Designing a nanobody against the MPN domain of PG_0894

A tryptophan on a strand, with a phenylalanine from a nearby helix beside it, gives this binding site its most distinctive feature: an aromatic patch that a binder can cover. The target is UPF0758 protein PG_0894, MPN domain, from Porphyromonas gingivalis; the sequence shown may be only one domain of the protein. The binder is a nanobody. Structures and outcomes alike are computed: each verdict below condenses how a prediction model sees the interface, and none comes from a laboratory. Residues are numbered sequentially along each chain shown, not by an antibody scheme.

Target sequence: SITDSRMAYRTISPFLTDLPQEEMWVLLLNQSGKIISMENLSRGGVSETSADVRLIMHKAVSHLASAIILAHNHPSGTVRPSEQDIQLTQRVQKAATLLGFRLNDHLIIGDDGAYFSFADEGLL
Starting nanobody: QVQLQESGGGLVQAGGSLRLSCAASGRTSSLKWVGWFRQAPGKEREFVATVYLKKGITVYADFVKGRFTLSRDNAKNMVYLQMNSLKPEDTAVYYCGAIKSNTMSINEADYDYWGQGTQVTVSS

In the starting model, the binder's Trp33 and Tyr52 cover the target's Phe15 and Trp25. Lys54 forms a salt bridge with the target's Glu23, and Lys55 hydrogen-bonds to the backbone of Pro14 and Thr17. The third loop, CDR3, runs along the target strand from Ile36 to Asn40, pairing backbone to backbone. Each variant below is compared with the best design so far.

1. Problem: Ile57, in CDR2, rests against the target's Pro14 and Phe15. What does the swap Ile57Pro do there? Solution: The variant is predicted to bind more tightly, and Pro57 is carried forward. It touches the same two target residues, while the binder's Lys55 gains contact with Phe15. Proline is smaller than isoleucine but still nonpolar, so it probably suits the same greasy surface.

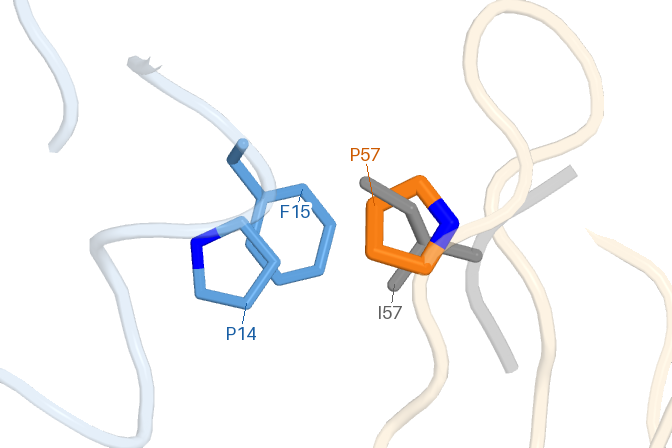
Close-up of Ile57Pro, with the old side chain in gray, the new one in orange and the target's Pro14 and Phe15 in blue. In every panel, a dashed line is a polar contact in that particular model; only those that persist from model to model count as bonds in the text.

2. Problem: Trp33, in CDR1, lies against the target's Phe15, Trp25 and Met38. How does the interface respond to Trp33Val? Solution: Computed binding goes down, and Trp33 stays. Val33 has no steady contact with the target. Elsewhere, Lys54 loses its salt bridge with Glu23, Lys55 its hydrogen bond to the backbone of Thr17, and Pro57 its contact with Pro14, though Pro57 now meets Met38. Valine is likely too small, and lacks the aromatic ring, to cover this patch.

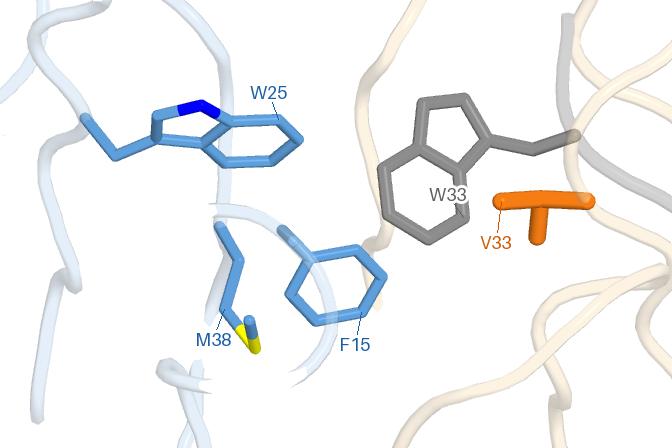
Close-up of Trp33Val, with the target's Phe15, Trp25 and Met38.

3. Problem: Ile106, in CDR3, pairs backbone to backbone with the target's Ile36 and also touches its side chain. What follows from Ile106Phe? Solution: This variant is disfavored by the calculation, so Ile106 remains. Phe106 touches the target's Ile35 instead, and the pairing with Ile36 is gone. The larger ring probably fits poorly where the two strands run side by side.

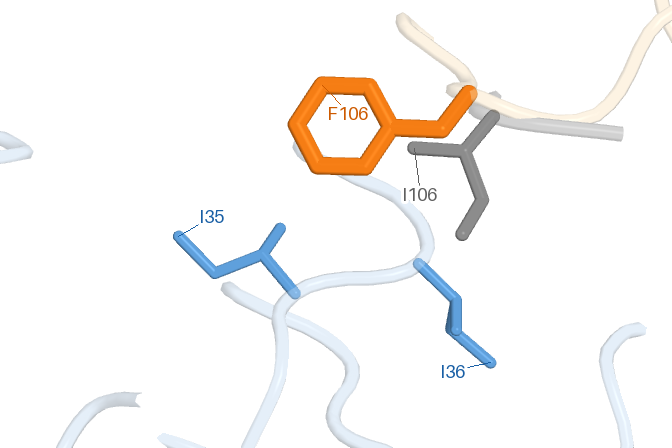
Close-up of Ile106Phe, with the target's Ile35 and Ile36.

4. Problem: Asn102, near the start of the CDR3 contact, makes only light contact with the target's Met38, Glu39 and Asn40. Does Asn102Leu change much? Solution: Predicted affinity decreases sharply, and the swap is dropped. The model does not settle on a placement for Leu102, so there are no new contacts to read. Trading a polar side chain for a greasy one beside polar Glu39 and Asn40 may be part of the reason, but the contacts do not show it.

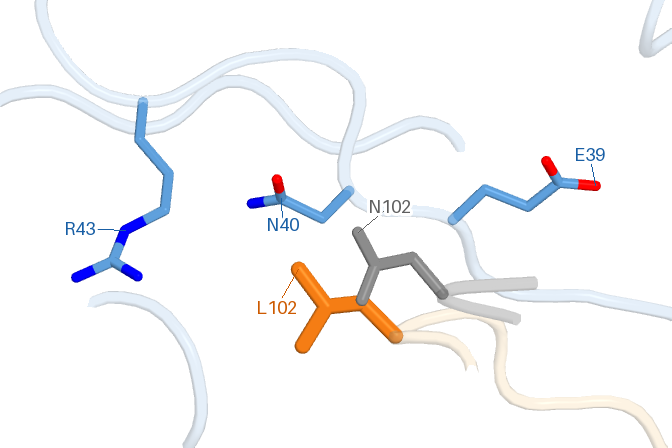
Close-up of Asn102Leu, with the target's Glu39, Asn40 and Arg43.

5. Problem: Pro57, now part of the best design so far, touches the target's Pro14 and Phe15. What happens with a long, charged side chain there, Pro57Lys? Solution: The variant is predicted to bind much more weakly, and Pro57 stays. Lys57 has no dependable position in the model. A positive charge probably gains little from two nonpolar neighbors.

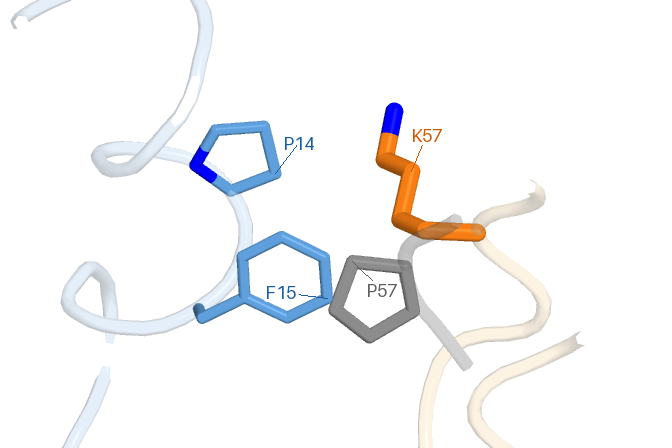
Close-up of Pro57Lys, with the target's Pro14 and Phe15.

6. Problem: Met104, in CDR3, touches the target's Ser37 and Met38 and bonds to both through its own backbone; Ile106 pairs with Ile36. What does the double swap Met104Trp/Ile106Val bring? Solution: It is strongly favored by the calculation, and both changes are carried forward. Trp104 keeps the backbone bonds and reaches further, touching Ile35, Ile36, Ser37 and Met38. Val106 keeps its pairing and contact with Ile36, and the binder's Ser105 now touches Ser37. The broad tryptophan probably covers more nonpolar surface, but the swaps arrive together, so their shares cannot be separated.

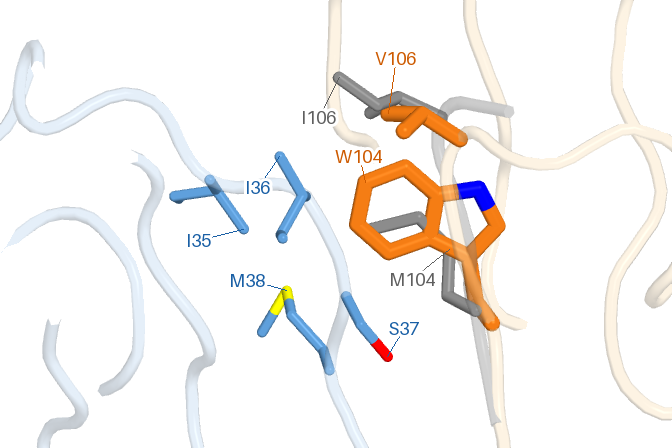
Close-up of Met104Trp/Ile106Val, with the target's Ile35, Ile36, Ser37 and Met38.

7. Problem: Val59, in CDR2, lightly brushes the target's Phe15 and Met38, while Asp110, in CDR3, hydrogen-bonds to His63. How does Val59Thr/Asp110Gly fare? Solution: Computed binding goes down by a wide margin, and neither swap is kept. Neither new residue is placed reliably. Glycine has no side chain with which to replace aspartate's bond to His63, which may contribute, but this variant cannot say which swap does the harm.

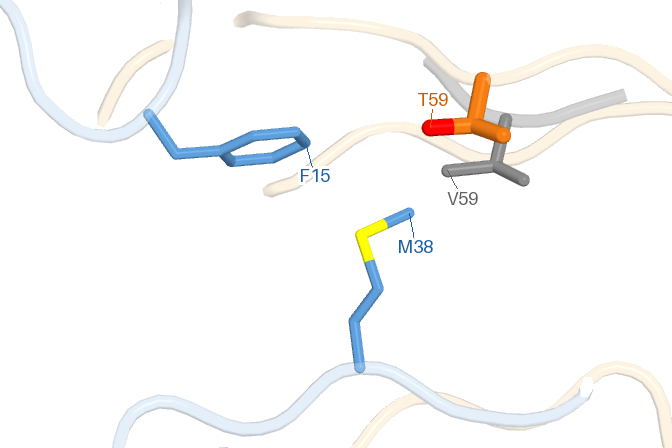
Close-up of Val59Thr, with the target's Phe15 and Met38.

8. Problem: Thr103, in CDR3, touches the target's Glu39 and hydrogen-bonds to it. What is the effect of Thr103Ile? Solution: Predicted affinity decreases, so Thr103 stays. Ile103 still touches Glu39 but no longer bonds to it. A nonpolar side chain cannot offer a hydrogen bond to that charged residue, which is the likely cost.

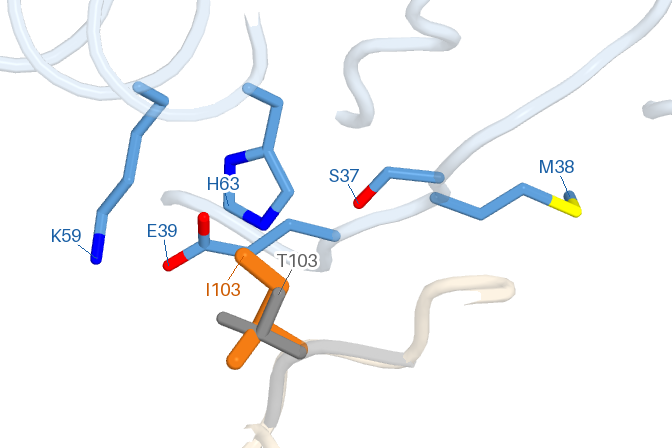
Close-up of Thr103Ile, with the target's Ser37, Met38, Glu39, Lys59 and His63.

9. Problem: The same Thr103 is swapped for another polar residue while Asp110, bonded to the target's His63, changes too: Thr103Asn/Asp110Ser. Does the pair hold the interface? Solution: The calculation disfavors it, and both original residues remain. Asn103 touches Glu39 and bonds to the backbone of Asn40, but Ser110 finds no steady partner. Losing the charged aspartate near His63 is a plausible cause, though not an isolated one.

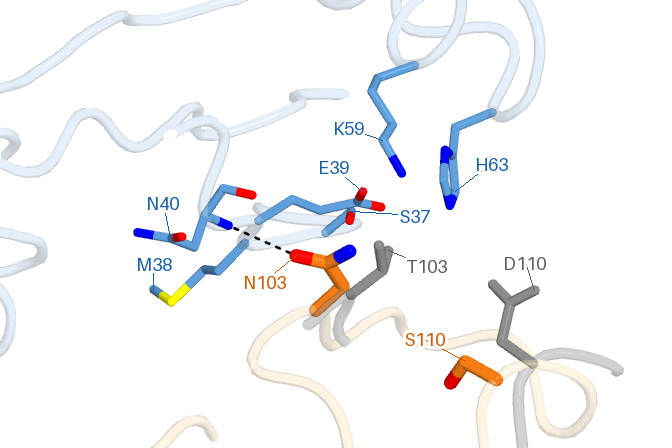
Close-up of Thr103Asn/Asp110Ser, with the target's Ser37, Met38, Glu39, Asn40, Lys59 and His63.

10. Problem: Lys55, in CDR2, touches the target's Phe15 and Leu19 and bonds to the backbone of Thr17; Pro57 touches Pro14 and Phe15. What does Lys55Asn/Pro57Lys do? Solution: Predicted affinity is essentially unchanged, so the best design so far stays as it is. Asn55 bonds to the backbone of Pro14, and Lys57 touches both of proline's old partners. The binder's Thr103 trades its bond to Glu39 for bonds to Ser37 and the backbone of Met38, while Ser105 loses Ser37. Gains and losses may roughly cancel.

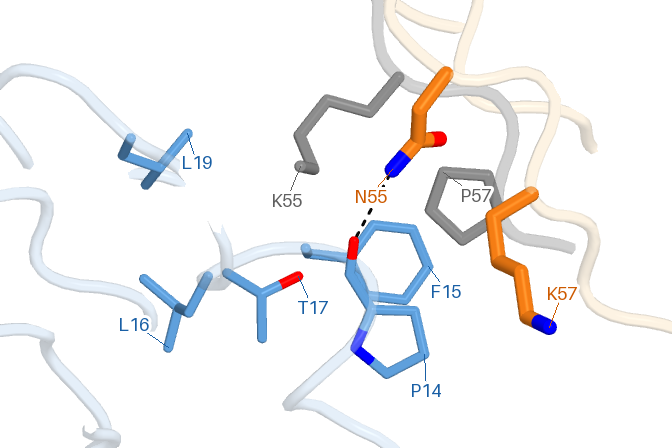
Close-up of Lys55Asn/Pro57Lys, with the target's Pro14, Phe15, Leu16, Thr17 and Leu19.

11. Problem: Tyr52, in CDR2, covers the target's Phe15 and Trp25, next to Lys55 with its contacts to Phe15, Leu19 and Thr17. How does Tyr52Trp/Lys55Phe, with two large aromatic rings, compare? Solution: The variant is predicted to bind far more weakly and is set aside. The model gives neither ring a trustworthy position. Phenylalanine cannot make lysine's hydrogen bond, a likely loss, but the effect of each swap stays unknown here.

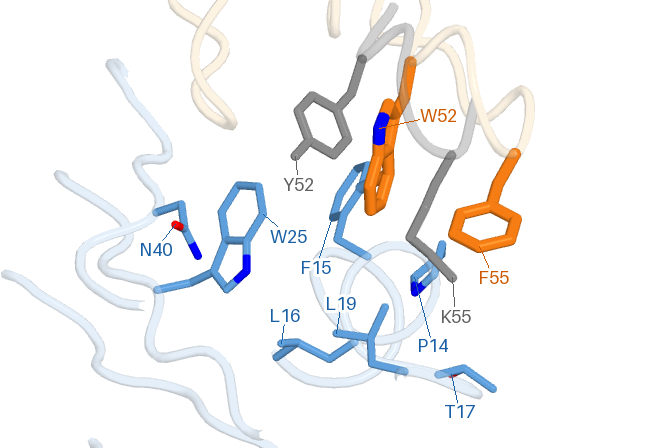
Close-up of Tyr52Trp/Lys55Phe, with the target's Pro14, Phe15, Leu16, Thr17, Leu19, Trp25 and Asn40.

12. Problem: Trp104 spans the target's Ile35, Ile36, Ser37 and Met38, and its backbone bonds to Ser37 and Met38. What does Trp104Leu change? Solution: Computed binding falls steeply, and Trp104 stays. Leu104 is not placed with any certainty. Leucine is nonpolar too, but smaller and not aromatic, so it probably covers too little of this surface.

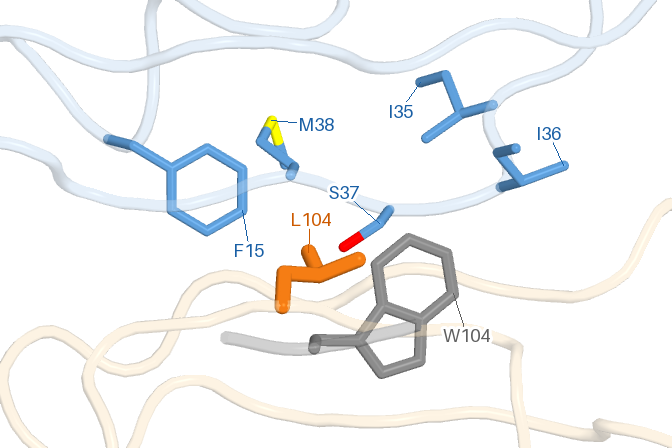
Close-up of Trp104Leu, with the target's Phe15, Ile35, Ile36, Ser37 and Met38.

13. Problem: Val106 pairs with the target's Ile36 through the backbone and touches it with its side chain. What does Val106Thr, a swap of similar size, do? Solution: It is heavily disfavored by the calculation, and Val106 remains. The model offers no reliable view of Thr106. Since size hardly changes, the added polarity beside Ile36 is the likely problem.

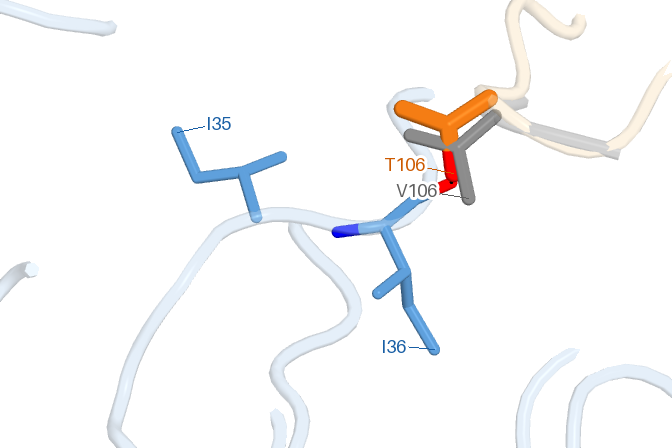
Close-up of Val106Thr, with the target's Ile35 and Ile36.

14. Problem: Tyr52 again covers the target's Phe15 and Trp25. What does Tyr52Phe, which removes only the hydroxyl group, do? Solution: Predicted affinity drops a great deal, and Tyr52 is kept. Phe52 has no settled placement. The hydroxyl appears to matter, but tyrosine's listed contacts do not explain why.

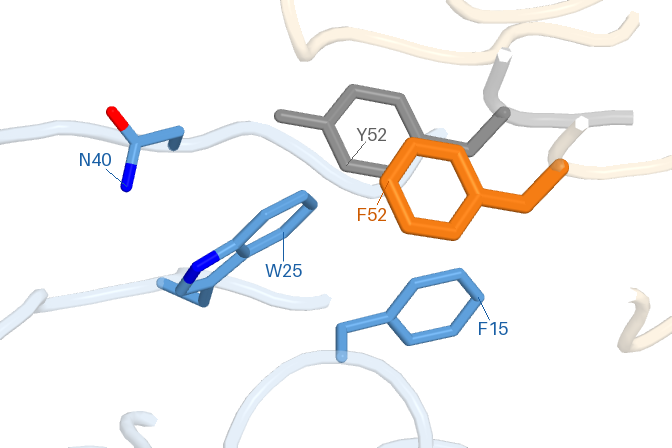
Close-up of Tyr52Phe, with the target's Phe15, Trp25 and Asn40.

15. Problem: Lys55 still touches the target's Phe15 and Leu19 and bonds to the backbone of Thr17. How does Lys55Leu alone behave? Solution: This variant is predicted to bind much more weakly, so Lys55 stays. Leu55 cannot be located with confidence. Leucine could still meet nonpolar neighbors, but it cannot make the hydrogen bond, which is probably what is missed.

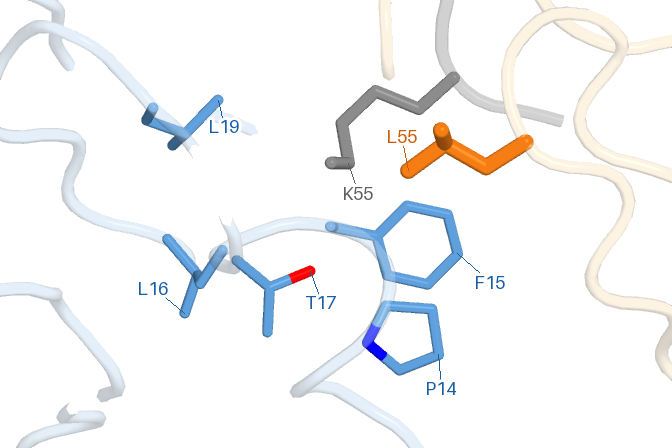
Close-up of Lys55Leu, with the target's Pro14, Phe15, Leu16, Thr17 and Leu19.

16. Problem: Pro57 touches the target's Pro14 and Phe15. What does the nonpolar swap Pro57Val do in its place? Solution: Predicted affinity increases, and Val57 is carried forward. It touches the same two residues, while the binder's Val59 gains contact with Met38. Thr103 moves its bonds from Glu39 to Ser37 and the backbone of Met38, and Ser105 loses Ser37. The extra nonpolar contact at Met38 may help, but the contacts do not settle the matter.

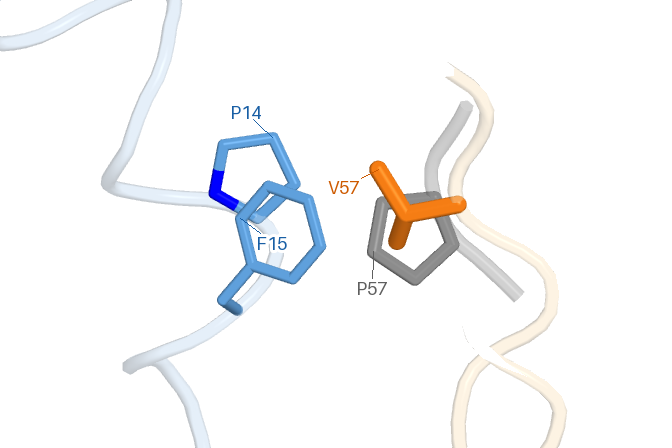
Close-up of Pro57Val, with the target's Pro14 and Phe15.

17. Problem: Lys54, in CDR2, forms a salt bridge with the target's Glu23, and Val106 pairs with Ile36. What comes of Lys54Arg/Val106Leu? Solution: Computed binding goes down, and neither swap is kept. Arg54 holds the salt bridge but also sits close to the target's Arg43, and Leu106 keeps its pairing and contact. Val59 loses Met38, and Thr103 returns to Glu39. Two like charges close together are a likely cost, though the leucine may share the blame.

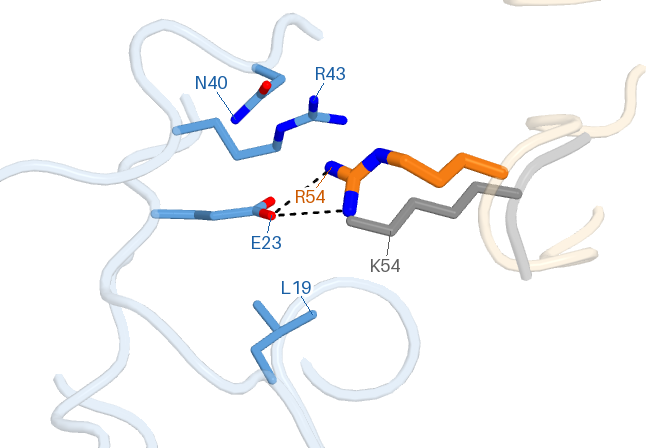
Close-up of Lys54Arg, with the target's Leu19, Glu23, Asn40 and Arg43.

18. Problem: Lys54 holds its salt bridge with the target's Glu23, while Asn102 pairs backbone to backbone with Asn40 and touches it. What does Lys54Ala/Asn102Phe do? Solution: The variant is predicted to bind more weakly, and both original residues stay. Ala54 has no steady contact. Phe102 keeps the pairing and touches Asn40 and Arg43. Val59 again loses Met38, and Thr103 goes back to Glu39. Losing the salt bridge is the likeliest cost, but the two swaps are not separated.

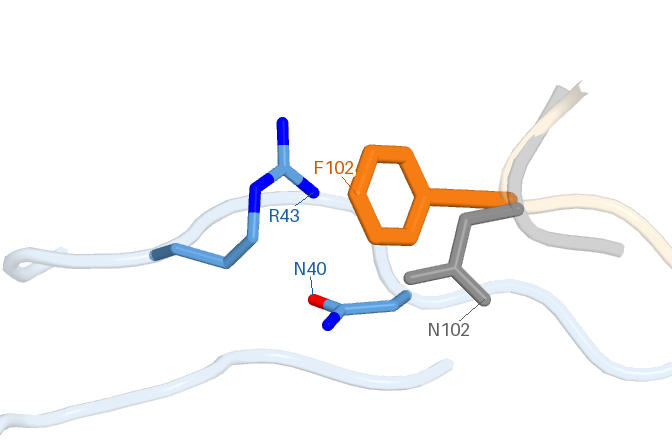
Close-up of Asn102Phe, with the target's Asn40 and Arg43.

The best design overall is the one that reaches Val57 in variant 16. It differs from the start by Ile57Val, Met104Trp and Ile106Val, and is predicted to bind far more tightly than the starting nanobody.

Final nanobody: QVQLQESGGGLVQAGGSLRLSCAASGRTSSLKWVGWFRQAPGKEREFVATVYLKKGVTVYADFVKGRFTLSRDNAKNMVYLQMNSLKPEDTAVYYCGAIKSNTWSVNEADYDYWGQGTQVTVSS

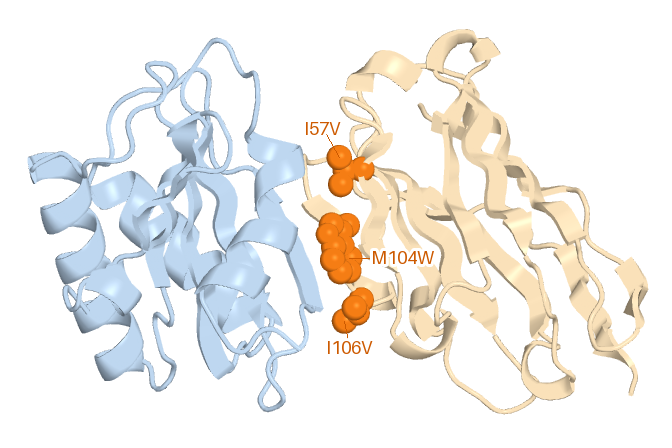
The whole final complex, with the target in pale blue, the binder in pale orange, and the side chains that differ from the start as orange spheres.

What this target wants from a binder

The predictions favor a broad aromatic cover over the target's Phe15 and Trp25. Trp33 and Tyr52 supply it, and even the loss of tyrosine's hydroxyl is costly in the calculation. Position 57, facing Pro14 and Phe15, favors a compact nonpolar side chain: valine ranks above proline, and proline above isoleucine, though in different backgrounds. Lysine there does badly alone, yet is tolerated alongside Asn55.

Along the strand from Ile35 to Met38, position 104 favors tryptophan over leucine. Position 106 favors a small, branched, nonpolar residue such as valine; threonine does badly, phenylalanine is worse than isoleucine, and leucine has been tried only with another swap. At position 55, a side chain that can hydrogen-bond to the target's backbone looks important, since leucine fails there.

Near the charged and polar edge, the models support lysine at 54 for Glu23, threonine at 103, and asparagine rather than leucine at 102. Aspartate at 110, facing His63, also looks worth keeping, but the evidence for 54 and 110 comes only from paired swaps. What to avoid, by these predictions, is greasy side chains where hydrogen bonds are made, polar ones against Ile36, and extra positive charge near Arg43.